User: How does this starting minibinder sit on its target, a DUF2794 domain-containing protein from Rhodobacter capsulatus?

Target: MTLQPPTPFPGPAPAPAQVTFDRRELGAILAVYGRMVAMAEARDYALSFGREAAVFAILRRTMESPLYRLEKRPALRNRQGIYALIGAEGQVLKRGHELAPLLRVIERKLIRAVE

Starting design: QEEQLIELDDEPVEARLEQDGNRVRVSLEFDGREVTSTFRISPDGNVTARSSDPSRIVFLLQNLGDGDYDVEAFLVPRAR

Co-folded model of the target and the binder:
């Protein structure tokens, strides 16, 4: 029996396009998340795509407040940048036009946590 | 319920999709276990998801902009 190629399926109602992370962004985020998982610093994630923002939240344990939230808001492209890294207390740790510097903040803190 | 291919790290895998209103459940077999993600699509277009094995597999649901959705899954990379 030959399986069909992947196909889209209809949603419950028509909706406008949502902000998402593209494959490169998600790959970079997942690499950091995977390192945190391997070091037992994270065990769960939450992913939300909405009309104004996409959010990848990294959680130490299921149902806890996120350690980090990575936000993408394209409307801020011409302001302080479309990406924001938000810490566990809701503070903005870094903003910018590129994702990699924000991920480096997480990585630097991860190195310090193991020391 | 419908079996179809989705992508897991760009490899086609068989998955079962069930849709009930604003909820979509996706199930696949990984490492001899069933892994399931449930998505909720809110009226304002937000999508939230939960994976039954979040340390190994991340699921996402994308709106393609025409009312159709696509499901992708990713293995969480292991640290070197």
């Amino acid at each position: 029996m030959t399986l069909q190629p992947p196909t889209p399926f209809p949603g419950p109602a028509p909706a406008p396009a949502q902000v998402t992370f593209d494959r490169r962004e998600l790959g970079a985020i997942l690499a950091v998340y995977g390192r945190m998982v391997a070091m037992a610093e994270a065990r769960d994630y939450a992913l939300s795509f909405g009309r104004e923002a996409a959010v990848f939240a990294i959680l130490r344990r299921t149902m806890e407040s996120p350690l980090y939230r990575l936000e993408k808001r394209p409307a801020l492209r011409n302001r302080q940048g479309i990406y924001a890294l938000i810490g566990a207390e809701g503070q903005v740790l870094k903003r910018g036009h590129e994702l990699a510097p924000l991920l480096r903040v997480i990585e630097r803190k991860l190195i310090r946590a193991v020391e | 319920q419908e079996e179809q291919l989705i992508e897991l790290d760009d490899e086609p895998v068989e998955a079962r999709l069930e849709q009930d209103g604003n909820r979509v459940r996706v199930s696949l077999e990984f490492d001899g276990r069933e892994v399931t993600s449930t998505f909720r699509i809110s009226p304002d277009g937000n999508v939230t998801a939960r994976s039954s094995d979040p340390s190994r597999i991340v699921f996402l649901l994308q709106n393609l902009g025409d009312g159709d959705y696509d499901v992708e899954a990713f293995l969480v990379p292991r640290a070197r």

Model: Everything said here about structure and binding comes from computed predictions, not measurements. The binder's fifth strand pairs with the target strand around F49. Binder V58, L60 and F74 cover a hydrophobic patch formed by target L26, L30, Y45 and F49, while the target's N-terminal tail drapes over the binder, with F9 against several nonpolar side chains.

User: What do the binder mutations N46T, S51G, L60Q and Q62R do together?

Model: They give a better predicted binder, which becomes the running best. In strand 5, T46 settles against target G50, and G51 trades side-chain contact with target Y45 for a backbone hydrogen bond. In strand 6, Q60 keeps leucine's contacts with target L26 and F49, reaches T20, and hydrogen-bonds to the F21 backbone. Binder R62 also meets target T20. The added hydrogen bonds may help, but no mutation can be credited alone.

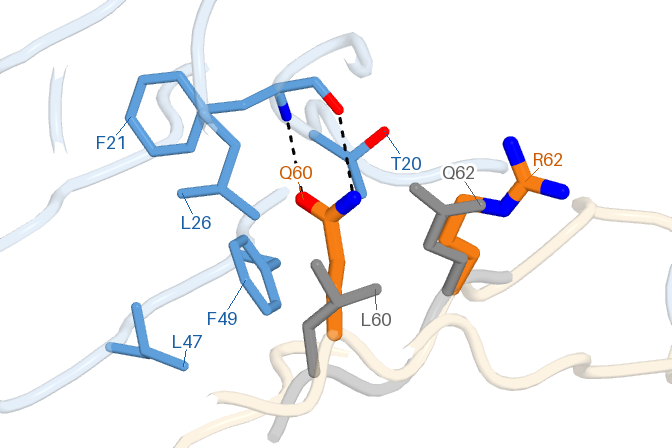
L60Q and Q62R near target T20, F21, L26 and F49, with old side chains gray, new ones orange and target residues blue. Only one of the repeated predictions is pictured each time, with dashes for its possible hydrogen bonds; the text goes by what most predictions agree on, which may be fewer bonds.

User: What about Q4M, T46I, L64Y and D68A?

Model: This candidate ranks worse. Binder M4 meets target F9, but Y64 and A68 loosen their hold on the tail around P8. In strand 5, I46 only grazes target G50, and binder G51 loses its backbone bond to target Y45. Weaker strand pairing may contribute.

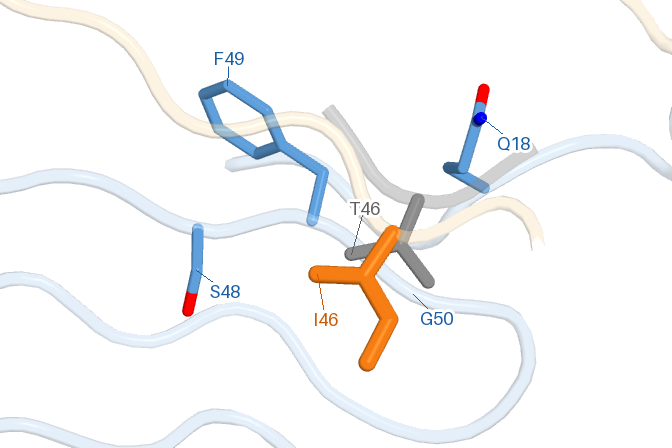
T46I beside target S48, F49 and G50.

User: And V47P alone?

Model: By the model, it is more likely to bind, and it is carried forward. Proline keeps valine's backbone bond and side-chain contact with target F49. Lacking an amide hydrogen, it can still accept a bond through its carbonyl, and its ring may steady the edge of strand 5. The binder repositions, bringing its F39 against target F49 while its L17 and V24 release target F9.

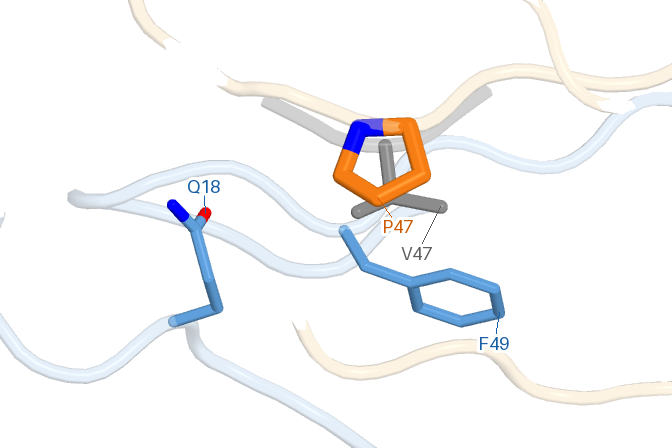
V47P with target Q18 and F49.

User: How does L17I fare, in strand 2?

Model: It is a far poorer predicted binder. Leucine has no stable target contact here, whereas isoleucine touches target F9, and other tail contacts appear. These gains do not explain the drop, though the beta-branched side chain might fit the binder's own fold less well.

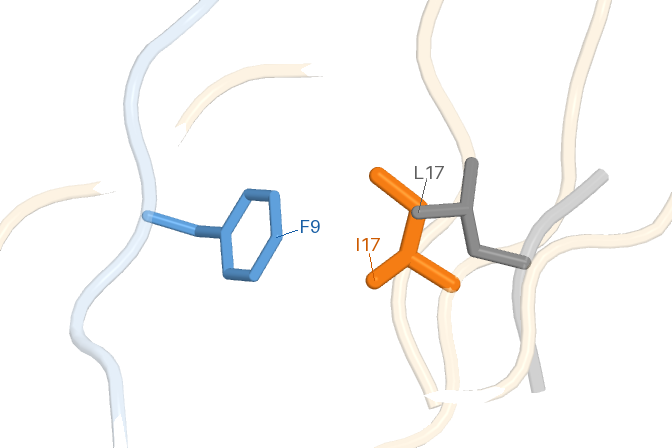
L17I next to target F9.

User: Suppose we combine E7R, F39L, V58L and F74A.

Model: That ranks far worse. Binder A74 gives up phenylalanine's contacts with target R23, L26 and L30, and binder L39 no longer reaches target F49. Binder L58 adds target L26, R7 holds nothing, and the binder sits differently. Removing aromatic cover from the hydrophobic patch is a plausible cause.

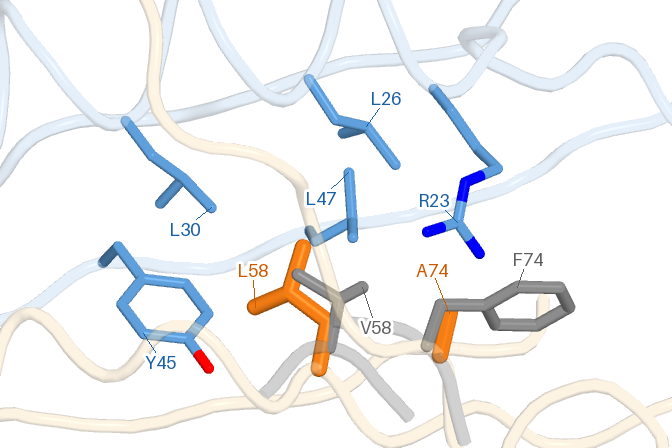
V58L and F74A near target R23, L26, L30 and Y45, with the old binder laid onto the new pose.

User: What does the charge reversal E72K do?

Model: The ranking is about the same, so the running best stands. In strand 7, glutamate only brushes target F21 and lysine has no lasting partner, suggesting that charge matters little here.

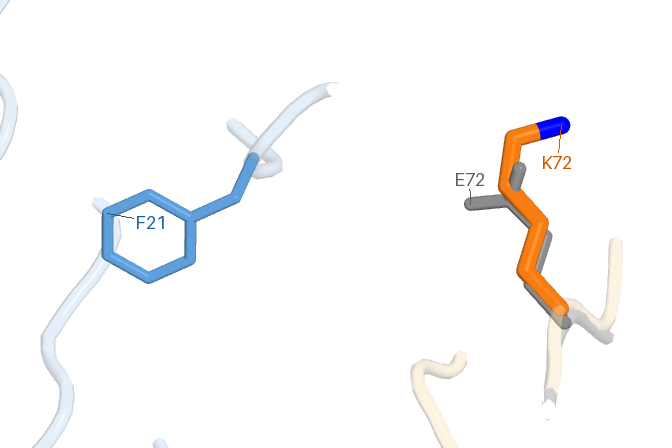
E72K near target F21.

User: How about A49L, R62Q, E72I and P77I?

Model: The model finds this candidate far less likely to bind. Binder L49 keeps its backbone bond to target L47 and adds side-chain contact with Y45 and L47, but the binder moves. Its Q62 loses arginine's hydrogen bond to target T20, its I77 loses proline's contact with target L30 and A31, and I72 finds no partner. Those losses, or crowding at position 49, could be responsible.

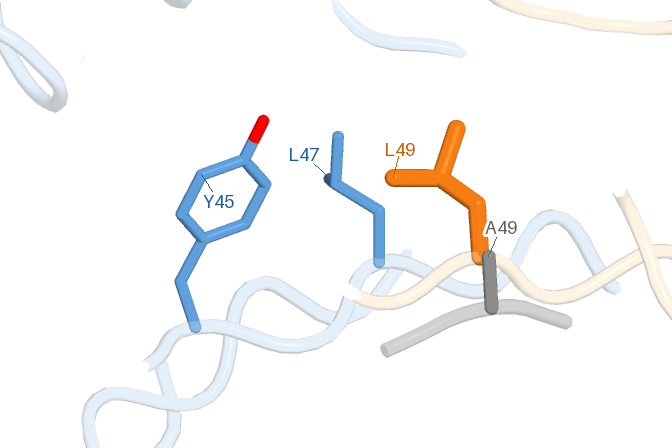
A49L with target Y45 and L47.

User: And D53E, I57V, L61Y and R78E?

Model: Together they make a far poorer predicted binder. In the loop after strand 5, D53 makes backbone bonds to target Y33 and R43. E53 instead forms a salt bridge with target R43 and bonds to T62, but lies near the like-charged D44. Binder Y61 gains target Q18 and F49, while E78 stays free. The docking changes, and binder V57 and G51 both lose bonds to target Y45, so the new contacts may come at the expense of backbone pairing.

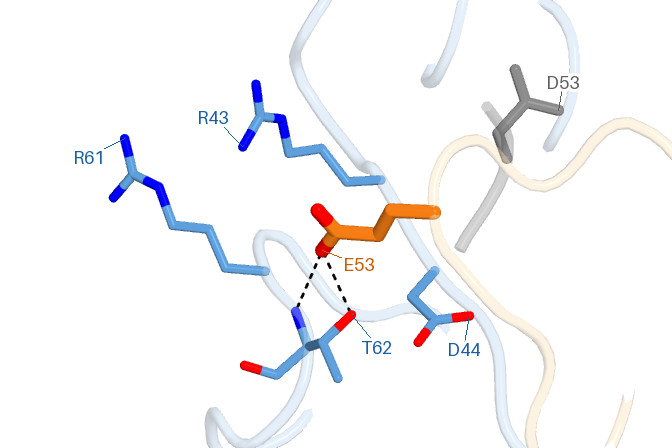
D53E among target R43, D44, R61 and T62, with the old binder laid onto the new pose.

User: What happens with A49T, I57L, E72R and F74Y?

Model: The candidate ranks far worse. Binder T49 retains the backbone bond to target L47, and R72 touches nothing consistently. Binder L57 loses its backbone bond to target Y45, and Y74 keeps target R23 and L26 but loses L30. A hydroxyl may suit that nonpolar surface badly, although this candidate does not isolate it.

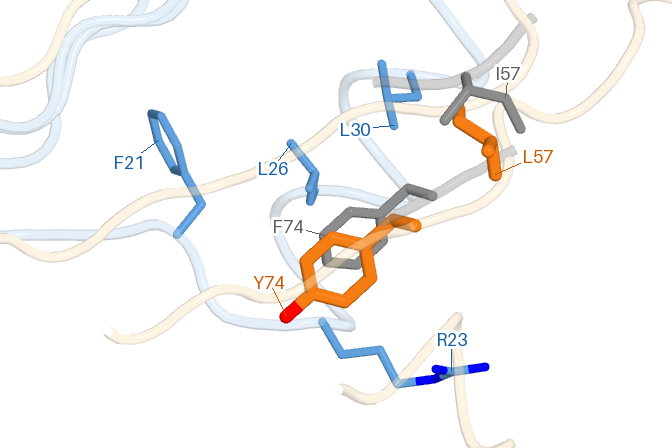
F74Y and I57L, with target F21, R23, L26 and L30.

User: What about I57F by itself?

Model: It is less likely to bind, by the model. The backbone bond from this strand 6 position to target Y45 survives, and binder V58 gains target L47, so the contacts leave the decline unexplained.

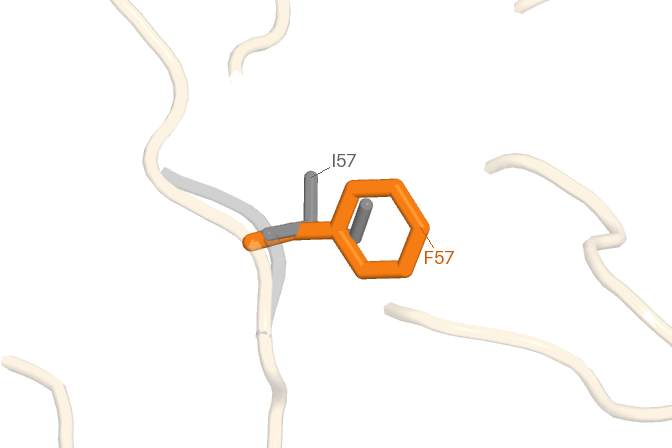
I57F, with no target residue close enough to draw.

User: And the loop mutation P54E?

Model: It ranks better and becomes the running best. Neither proline nor glutamate contacts the target stably, but neighboring binder D53 now rests against target R43, while binder R50 loses a bond to target T62. A more flexible loop or a favorable charge near target R43 might help, though neither is established.

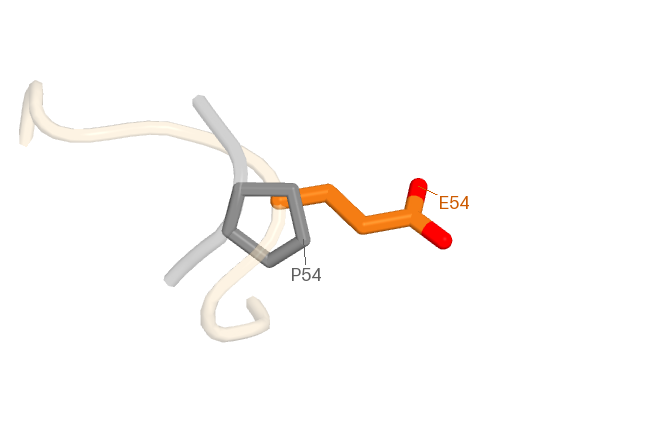
P54E, with no target residue near enough to show.

User: How do A49T, D53E, V58Q and F59K fare?

Model: This is a far poorer predicted binder, and it cannot be placed reliably on the target, so its contacts are unknown. In the running best, binder A49 pairs with target L47, D53 holds the edge around target R43, and V58 covers target L30 and Y45. Polar replacements for binder V58 and F59 could disrupt the interface or the fold.

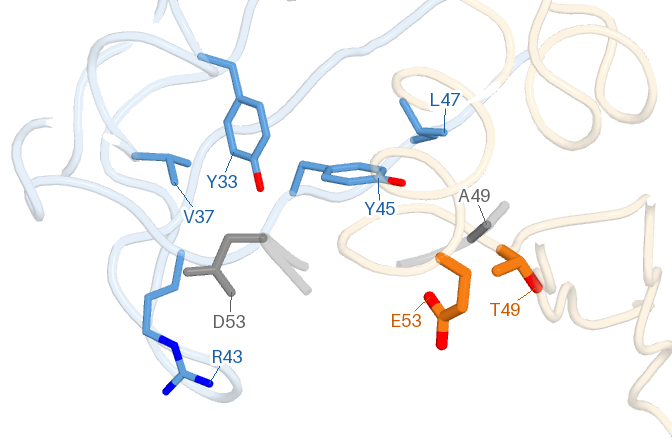
D53E and A49T near target Y33, V37, R43, Y45 and L47, with the variant laid onto the earlier design's pose.

User: What if the only mutation is D53A?

Model: The prediction is essentially unchanged, and aspartate stays. Alanine preserves the backbone bonds to target Y33 and R43 and the contacts with V37 and R43. This position seems to work through its backbone, with no need for the carboxylate.

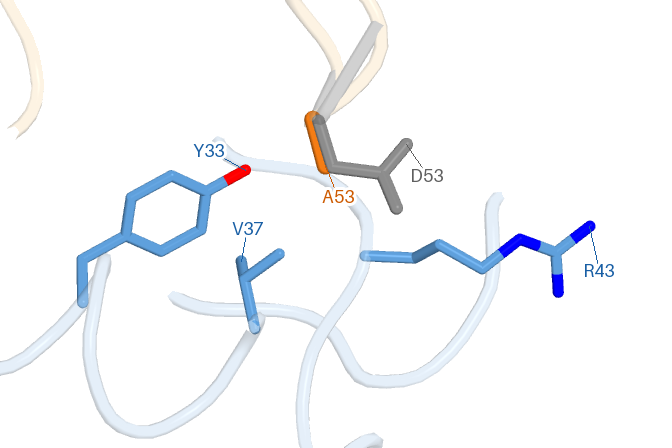
D53A with target Y33, V37 and R43.

User: What does S37L do in strand 4?

Model: It ranks about level and is not kept. Serine makes no regular target contact, and leucine only skims target Y45 and L47, probably burying too little to matter.

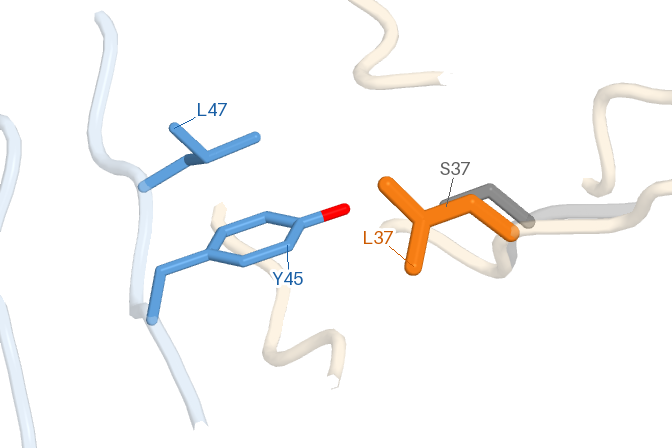
S37L near target Y45 and L47.

User: And D31E?

Model: It is about as likely to bind, by the model, so the running best stays. Both loop residues keep clear of the target. Binder R62 loses its hydrogen bond to target T20 at no evident cost.

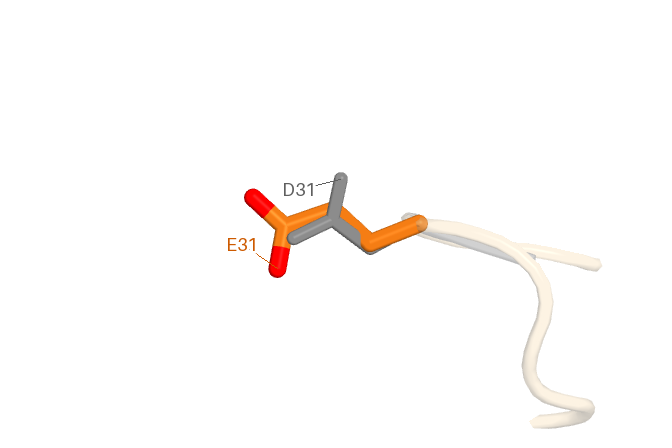
D31E, with no target residue within drawing range.

User: How about A79P, near the binder's C-terminus?

Model: The result is a comparable predicted binder, and it is not adopted. Alanine just grazes target A38, whereas proline lies against target R35 and A38. Binder R62 again loses its bond to target T20, and the extra helix contact brings no net gain.

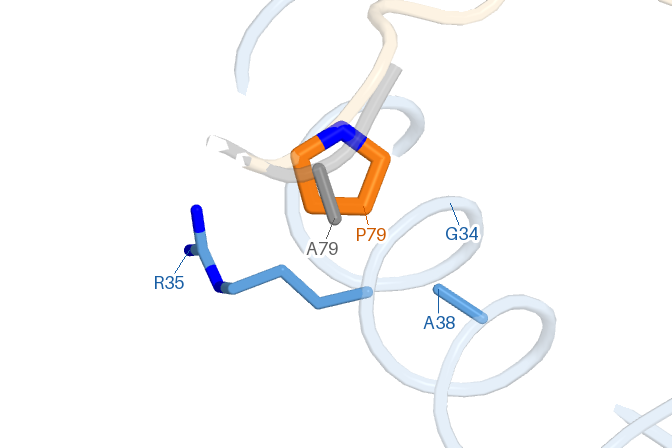
A79P beside target G34, R35 and A38.

User: What about R50H, R62S, F74Y and V76K?

Model: That combination ranks worse. Binder H50 keeps target A46 and adds T62, and binder K76 reaches target L30. However, binder S62 no longer touches target T20, V58 loses target Y45, and Y74 again lacks phenylalanine's contact with target L30. The repeat makes tyrosine suspect without proving it responsible.

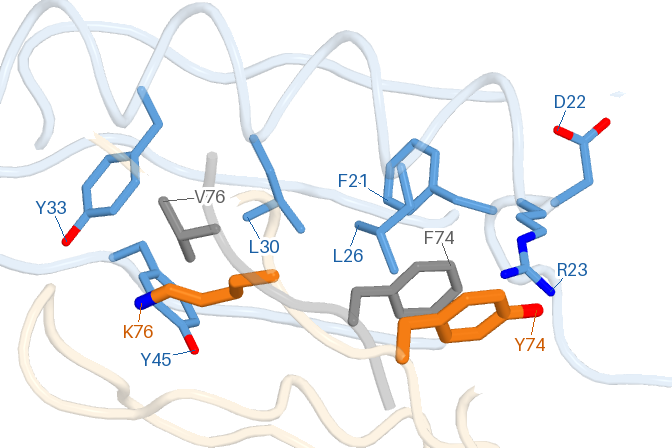
F74Y and V76K, with target R23, L26, L30 and Y33.

User: Which design is best overall?

Model: The one carrying N46T, V47P, S51G, P54E, L60Q and Q62R. It ranks far better than the start, and its interface is predicted with confidence.

Final design: QEEQLIELDDEPVEARLEQDGNRVRVSLEFDGREVTSTFRISPDGTPTARGSDESRIVFQLRNLGDGDYDVEAFLVPRAR

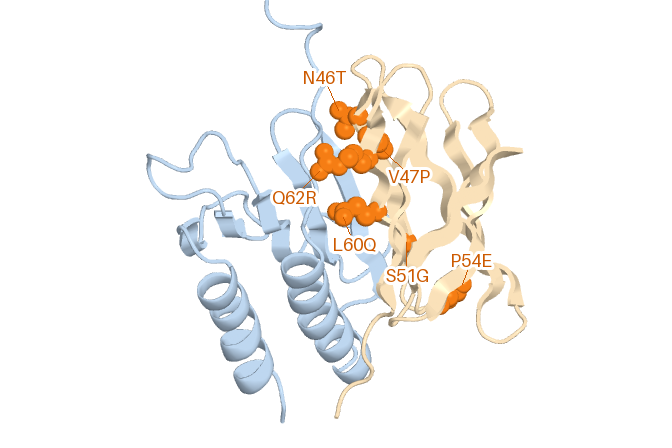
The whole final complex, with the target pale blue, the binder pale orange and side chains that differ from the start as orange spheres.

User: So what does this target want from a binder?

Model: The predictions favor an edge strand in which binder P47, A49 and G51 pair with the backbones of target F49, L47 and Y45. Proline is preferred to valine at 47, and the best design keeps 49 and 51 small. Binder position 53 extends the backbone bonding to target Y33 and R43 with either aspartate or alanine, and glutamate beats proline at 54.

Beside that strand, they favor nonpolar cover: binder F39 on target F49, V58 on target L30 and Y45, F74 on target R23, L26 and L30, and P77 on target L30 and A31. At the rim, long polar side chains appear to suit, with binder Q60 bonding to the target F21 backbone and R62 lying along target Q18 and T20.

They disfavor L17I and I57F, each harmful alone. Replacing binder F74 or V58, or putting glutamate at 53, also looks risky, though that evidence comes only from combinations. Extra contacts with the target's N-terminal tail or the end of its helix do not by themselves make a better predicted binder.